The starting design was a 63-residue minibinder that laid its second helix across a phage tail terminator family protein from Thermobacillus. The structures and binding effects described here were all computed, and none was measured.

Target sequence: MSEPQNVSINDVRQAVHAALAECFPDVPVLDGEPPEETSPPYFVVQLLESGHVQELGRRYQRQYPFSIQYVDPDAGNEDRYDMADHLSDVLQWIEAAGRPVRGTGMKFRIENQILHFSVEYRIRVWKPVQPDPAMQTLDLKEGVK

Starting binder: QETYTFEDLAAAEAELDALDPDGADGDPVAQIRARRRYMRMLRVFKAQGRGSLRDLRRYLRAQ

This is the structural model for those sequences.
Amino acid sequence: MSEPQNVSINDVRQAVHAALAECFPDVPVLDGEPPEETSPPYFVVQLLESGHVQELGRRYQRQYPFSIQYVDPDAGNEDRYDMADHLSDVLQWIEAAGRPVRGTGMKFRIENQILHFSVEYRIRVWKPVQPDPAMQTLDLKEGVK
Amino acid sequence: QETYTFEDLAAAEAELDALDPDGADGDPVAQIRARRRYMRMLRVFKAQGRGSLRDLRRYLRAQ
Repeated sequence: MSEPQNVSINDVRQAVHAALAECFPDVPVLDGEPPEETSPPYFVVQLLESGHVQELGRRYQRQYPFSIQYVDPDAGNEDRYDMADHLSDVLQWIEAAGRPVRGTGMKFRIENQILHFSVEYRIRVWKPVQPDPAMQTLDLKEGVK
Repeated sequence: QETYTFEDLAAAEAELDALDPDGADGDPVAQIRARRRYMRMLRVFKAQGRGSLRDLRRYLRAQ
């Protein structure tokens, strides 16, 4: 019982993969760029440029934007719109390391017969207070006296 | 092979609707898992080709 577990970047990434694999058992989920000639249909999950934004004091927000591509050239756009609706439902809440994490900023576009779906997960993190290096040096010199 | 009937979908939707993540004793993780099971069942049901989403909604309203 040493600590509450912080949700890591890998916990979130794994939670996204698990949500897709569970809800769409007929569609393989690939991590990043697909190898060689991967046969459709499949999902491609990519973690995009992550952010680390200071909120108030020592409270920080880590921002994990994901791109989910649905690749099925045989599907019609009606099927891609249905998939976008389903992805919104599936990814609105994920379970990362046993904790609920909400998806935000959802949007999609269809380009070249590929559905590109975007979602962001925001994780709050507290940075511990670190002594100022100058103050820490002063404290050490005071102790030596 | 995984297959589902209208009755299976109706039961799963009812289970999902009975979960209240905003209640004092709500279990948001349980609701996430119930929603995923329901979404999986919808996916499999559609792939079976045994009915449309319109037919499913019609069945659900009749319950």

At one end of that helix, binder P28, V29 and I32 covered the target's W93, I94, E95 and P100, while binder M39 met target C23, H86 and V90. Binder R33, R36, R43 and K46 formed salt bridges with target E95, E22, D26 and D79, respectively. Binder R40 hydrogen-bonded to the backbone of target E22. Every swap below was made in the binder, on the best design so far.

With R36K + R40K, predicted affinity fell sharply, and the model could not place the binder reliably. Both arginines had engaged target E22. Lysine keeps the charge but is shorter and offers fewer hydrogen bonds, so charge alone apparently was not enough here.

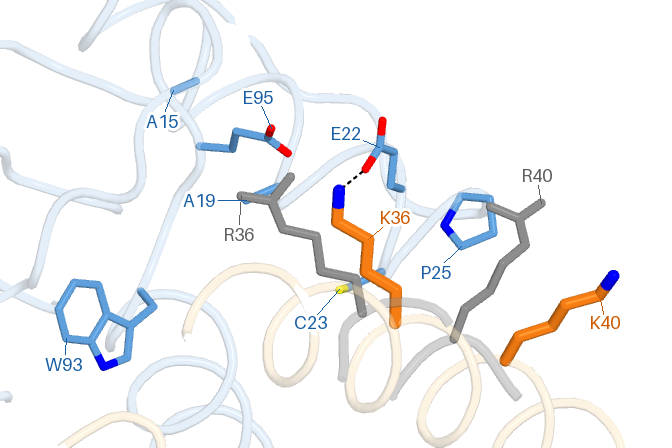
R36K + R40K near target E22, C23 and P25, with old side chains gray, new ones orange and target residues blue. Throughout, dashed lines are the polar contacts of just the one model drawn; the discussion ignores those that don't recur across predictions.

Next came I32M + R36Y, and predicted affinity worsened greatly. No dependable pose emerged. Methionine replaced a branched side chain beside target W93 and I94, and tyrosine removed the charge facing target E22. Either could have been responsible.

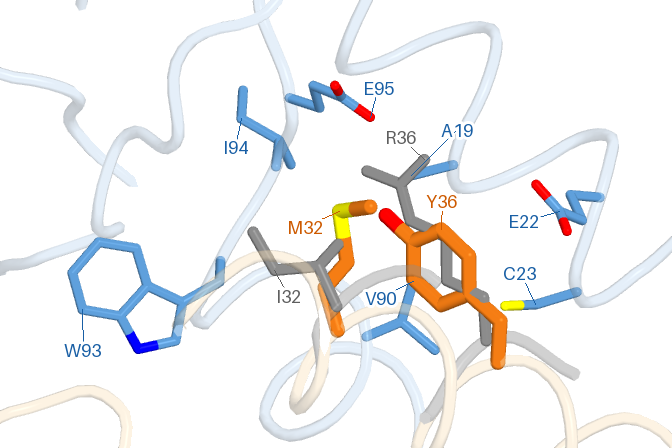
I32M + R36Y with target E22, C23, W93 and I94.

I32Y + R36N + M39F + R40S was likely a large setback for binding, with no trustworthy placement. It put rings at two hydrophobic contacts and shortened both side chains reaching target E22, too much at once to assign blame.

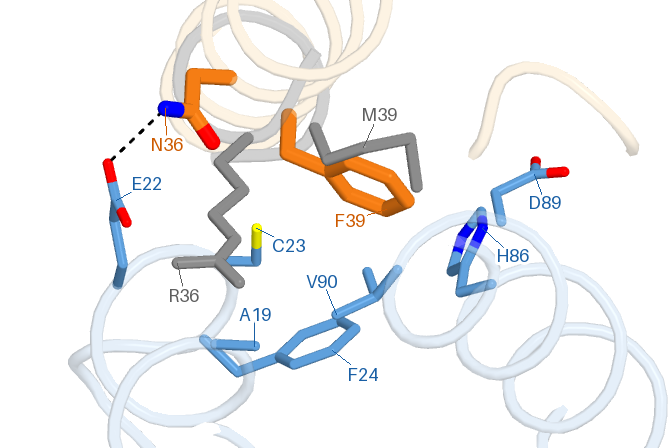
M39F + R36N among target E22, C23, H86 and V90.

With R33L + R36V + R40A + R43H, the binder was predicted to grip far worse, and its position was uncertain. Removing these arginines plausibly left target E95, E22 and D26 without their charged partners.

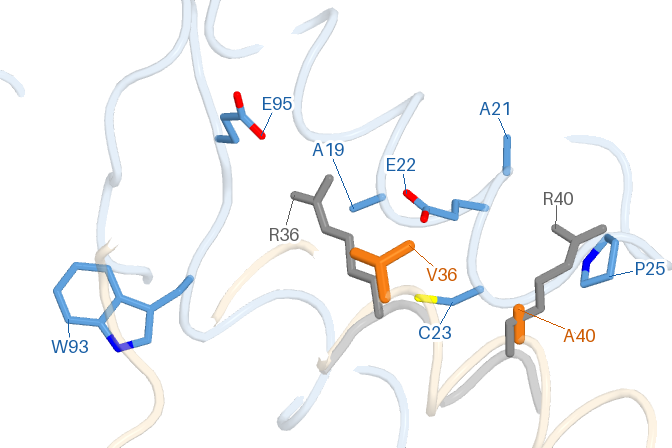
R36V + R40A near target E22 and P25, overlaid on the earlier design's pose.

With R40F + K46Y, the modelled complex seemed much more loosely bound and had no settled arrangement. Phenylalanine cannot donate R40's hydrogen bond to the target backbone, and tyrosine cannot replace the salt bridge to target D79.

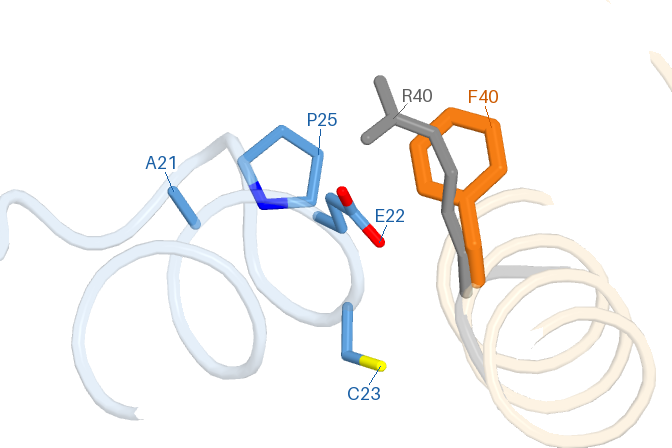
R40F beside target A21, E22, C23 and P25.

P28R + R33F + R36K + R40Q seemed to hurt predicted binding badly. The binder again lacked a reliable pose, so the cause was unclear, though the swaps altered its contacts with target P100, E95 and E22 together.

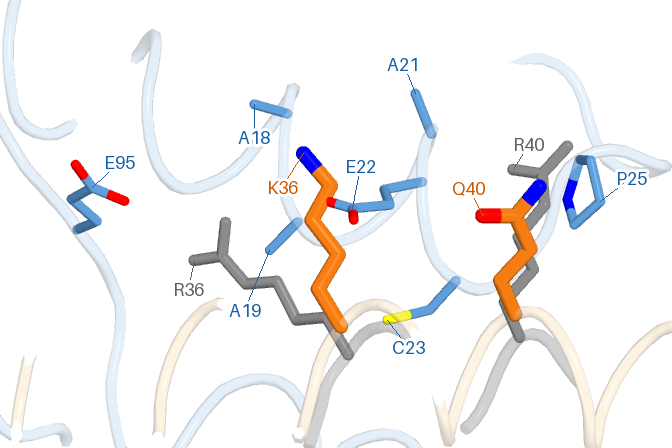
R36K + R40Q near target E22 and P25, overlaid on the earlier design's pose.

With I32M + R40F, predicted affinity fell. The placement was doubtful here too. Each swap had already appeared in a losing variant, but neither had been tried alone.

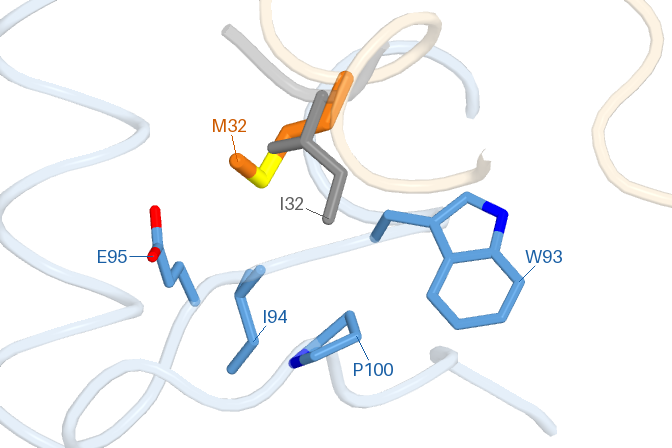
I32M among target W93, I94, E95 and P100.

For R33K + R40Q, predicted affinity was roughly maintained. Binder K33 lost the bridge to target E95, and Q40 only grazed target E22 and P25. However, the pose shifted, bringing binder P21 and P28 against target W93 and pairing binder D22 with target R102, which may have compensated. The starting design remained the best so far.

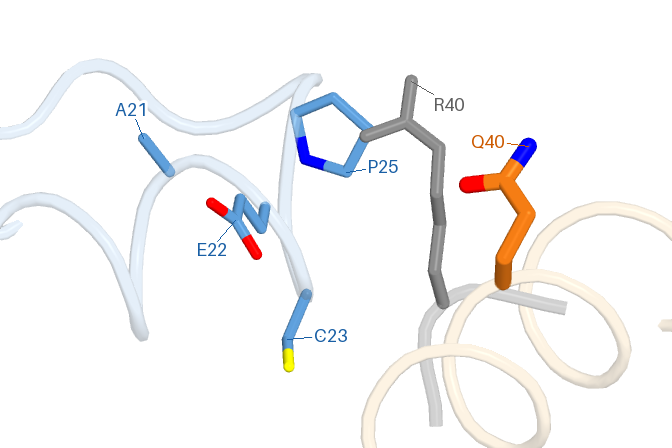
R40Q beside target E22, C23 and P25.

V29L + M39Y was likely an improvement in binding, and it became the best design so far. Binder L29 kept valine's contacts with target E95 and P100. Y39 kept methionine's neighbors and added a hydrogen bond to target D89, suggesting that a ring with a polar tip suited this partly greasy, partly acidic patch. Binder R57 also gained a salt bridge to target D82.

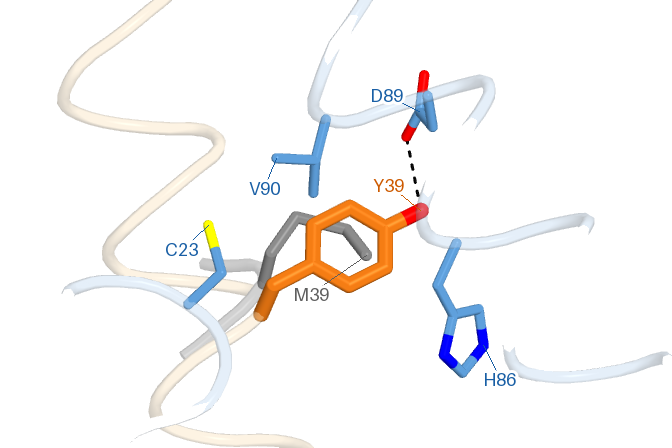
M39Y among target C23, H86, D89 and V90.

With L29I + R43K, the binder was predicted to grip worse. I29 touched the same target residues as leucine. K43 kept the bridge to target D26 but left F24 and P25, and binder R33 lost its bridge to target E95. Reduced cover of that hydrophobic loop may have contributed.

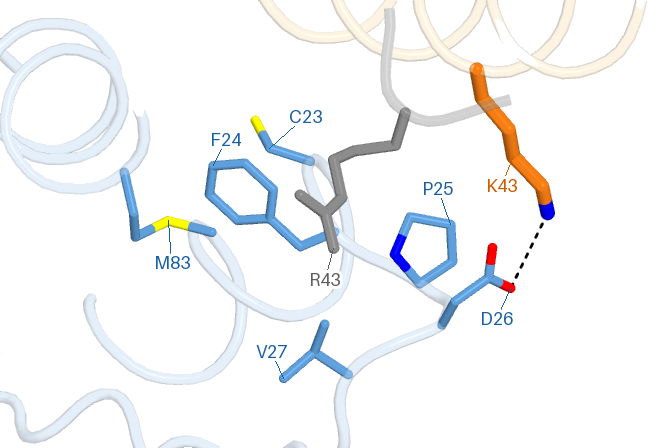
R43K beside target F24, P25 and D26.

With R36Q + R43W, the modelled complex seemed more tightly bound, and both swaps were carried forward. Binder Q36 gave up the bridge to target E22 and touched only C23. W43 traded the bridge to target D26 for contact with V27 and M83 while staying against F24. Burying a large ring among those nonpolar side chains probably outweighed the lost charges. Evidently R36 was replaceable, at least in this setting.

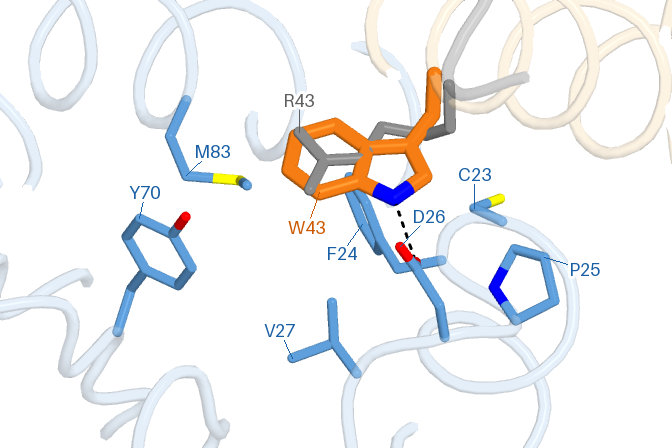
R43W among target F24, D26, V27 and M83.

I32L + Q36Y + Y39H + R40F seemed to hurt predicted binding severely, leaving no credible pose. Among other changes, it removed the tyrosine bonded to target D89 and the arginine that by now also formed a salt bridge with target E22.

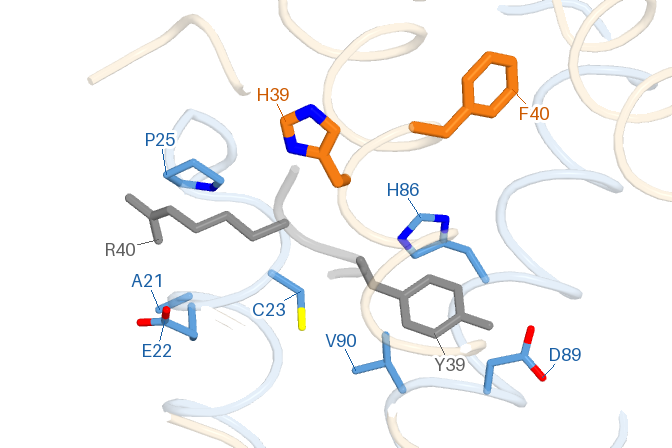
Y39H + R40F near target E22, H86 and D89, overlaid on the earlier design's pose.

With Q31Y + R35N + A47Q + L56F, predicted affinity rose, giving a new best design so far. Binder Q31 had made no lasting contact, whereas Y31 rested against target W93. N35 hydrogen-bonded to the backbone of target D89, which R35 had only brushed. Binder positions 47 and 56 stayed off the target. The aromatic contact and the new bond were plausible contributors, though neither was isolated.

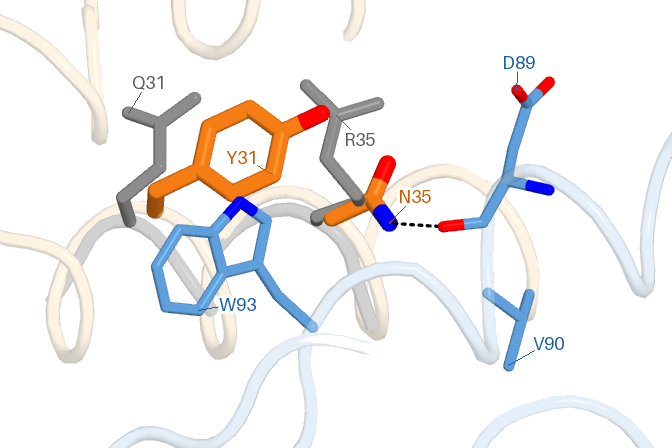
Q31Y + R35N near target D89, V90 and W93.

Then came L16A + L53S. Predicted affinity improved, and both were kept. Binder position 16 lay away from the interface. L53 had scarcely reached target D82 and H86, but S53 hydrogen-bonded to D82, a natural partner for a hydroxyl. Binder K46 switched from target D79 to D82, and Y31 gained a hydrogen bond to target D89 as N35 lost its own.

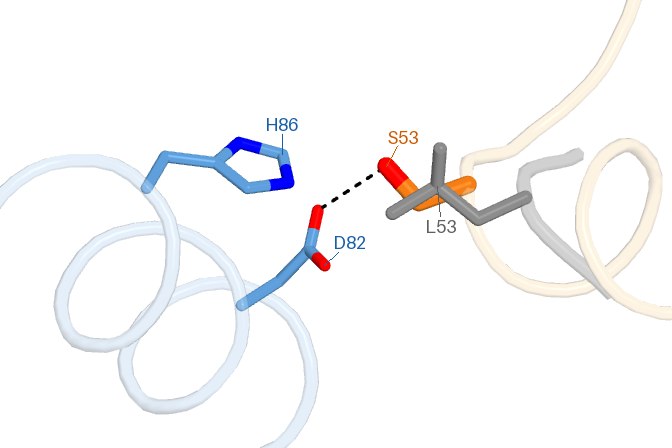
L53S beside target D82 and H86.

Y39L + W43R + S53L + F56I was likely a setback for binding. Binder L39 stayed against target H86 and V90 but lost the hydroxyl bond to D89. R43 regained the bridge to target D26 while abandoning V27 and M83, and L53 leaned on target D82 with no hydroxyl to offer. This fitted the idea that the tyrosine, tryptophan and serine were useful, without showing which mattered most.

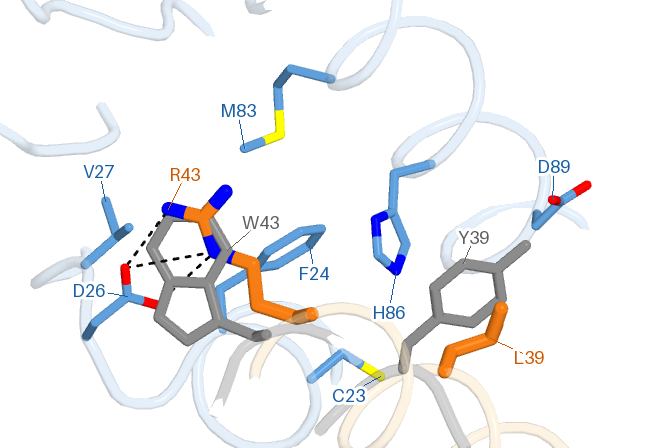
Y39L + W43R near target F24, D26, M83, H86 and D89.

With D22E + R40K, the binder was predicted to grip about the same, and the swaps were not kept. The binder's new glutamate retained the bridge to target R102 and also reached target W93. K40 still paired with target E22 but lost the backbone hydrogen bond and the contact with target C23. A gain and a loss may have cancelled.

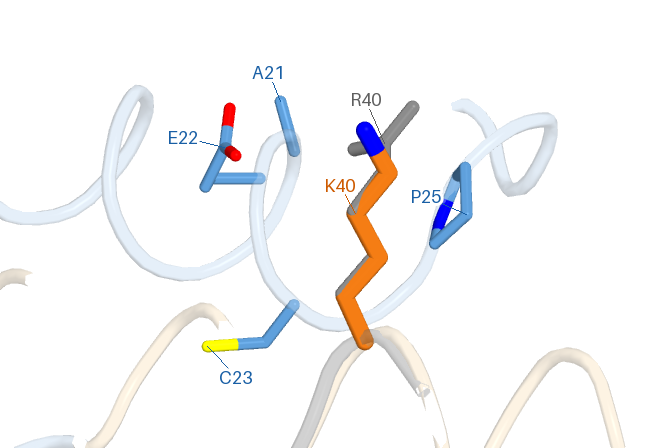
R40K beside target E22, C23 and P25.

With N35G + K46R, the modelled complex seemed far more loosely bound. Binder N35 had made only faint contact, and G35 made none, while R46 bridged to target D79 instead of D82. Hydrogen bonds from binder Y31 to target D89 and from binder W43 to the backbone of target P25 also vanished. Glycine may have loosened the helix, but the contacts alone did not explain so large a drop.

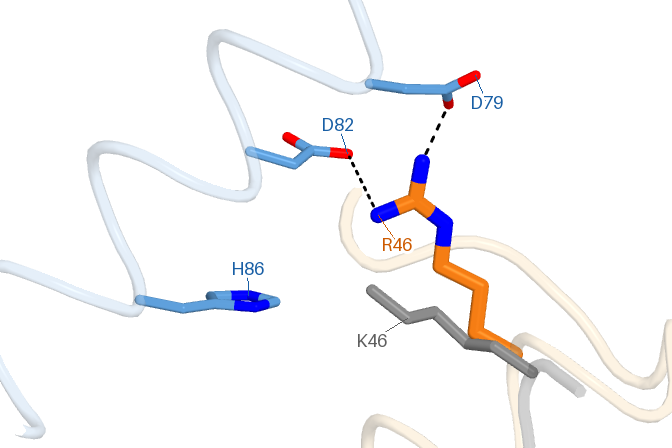
K46R near target D79, D82 and H86.

The best design overall was therefore the variant that added L16A + L53S. It carried L16A + V29L + Q31Y + R35N + R36Q + M39Y + R43W + A47Q + L53S + L56F, had a confidently modelled interface, and was predicted to bind far better than the start.

Final binder: QETYTFEDLAAAEAEADALDPDGADGDPLAYIRANQRYYRMLWVFKQQGRGSSRDFRRYLRAQ

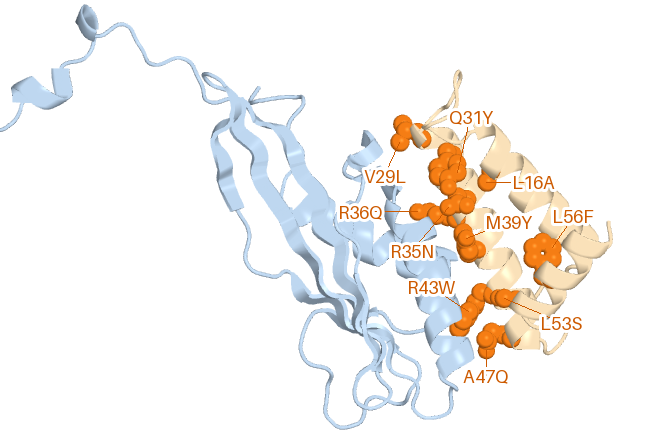
The final complex, with the target pale blue, the binder pale orange and side chains that differ from the start as orange spheres.

For this target, the predictions favored a helix with hydrophobic and aromatic contacts supported by well-placed polar groups. Binder L29 and I32 covered the target's I94–P100 stretch, and Y31 met target W93 and D89. Position 39 favored tyrosine, lying across target H86 and V90 with its hydroxyl on D89. Position 43 favored tryptophan against target F24, V27 and M83 over a salt bridge to D26.

Around that core, the best model had a positive residue at 40 for target E22, R33 for target E95, D22 for target R102, and K46 with a small hydroxyl at 53 for target D82. Neutral glutamine served at 36, and lysine or glutamine was tolerated at 40 in particular combinations.

The predictions argued against phenylalanine at 40, tyrosine at 36, replacing I32, changing 36 and 40 together, and pairing glycine at 35 with arginine at 46. Every variant combined swaps, so these preferences remained inferences about individual positions.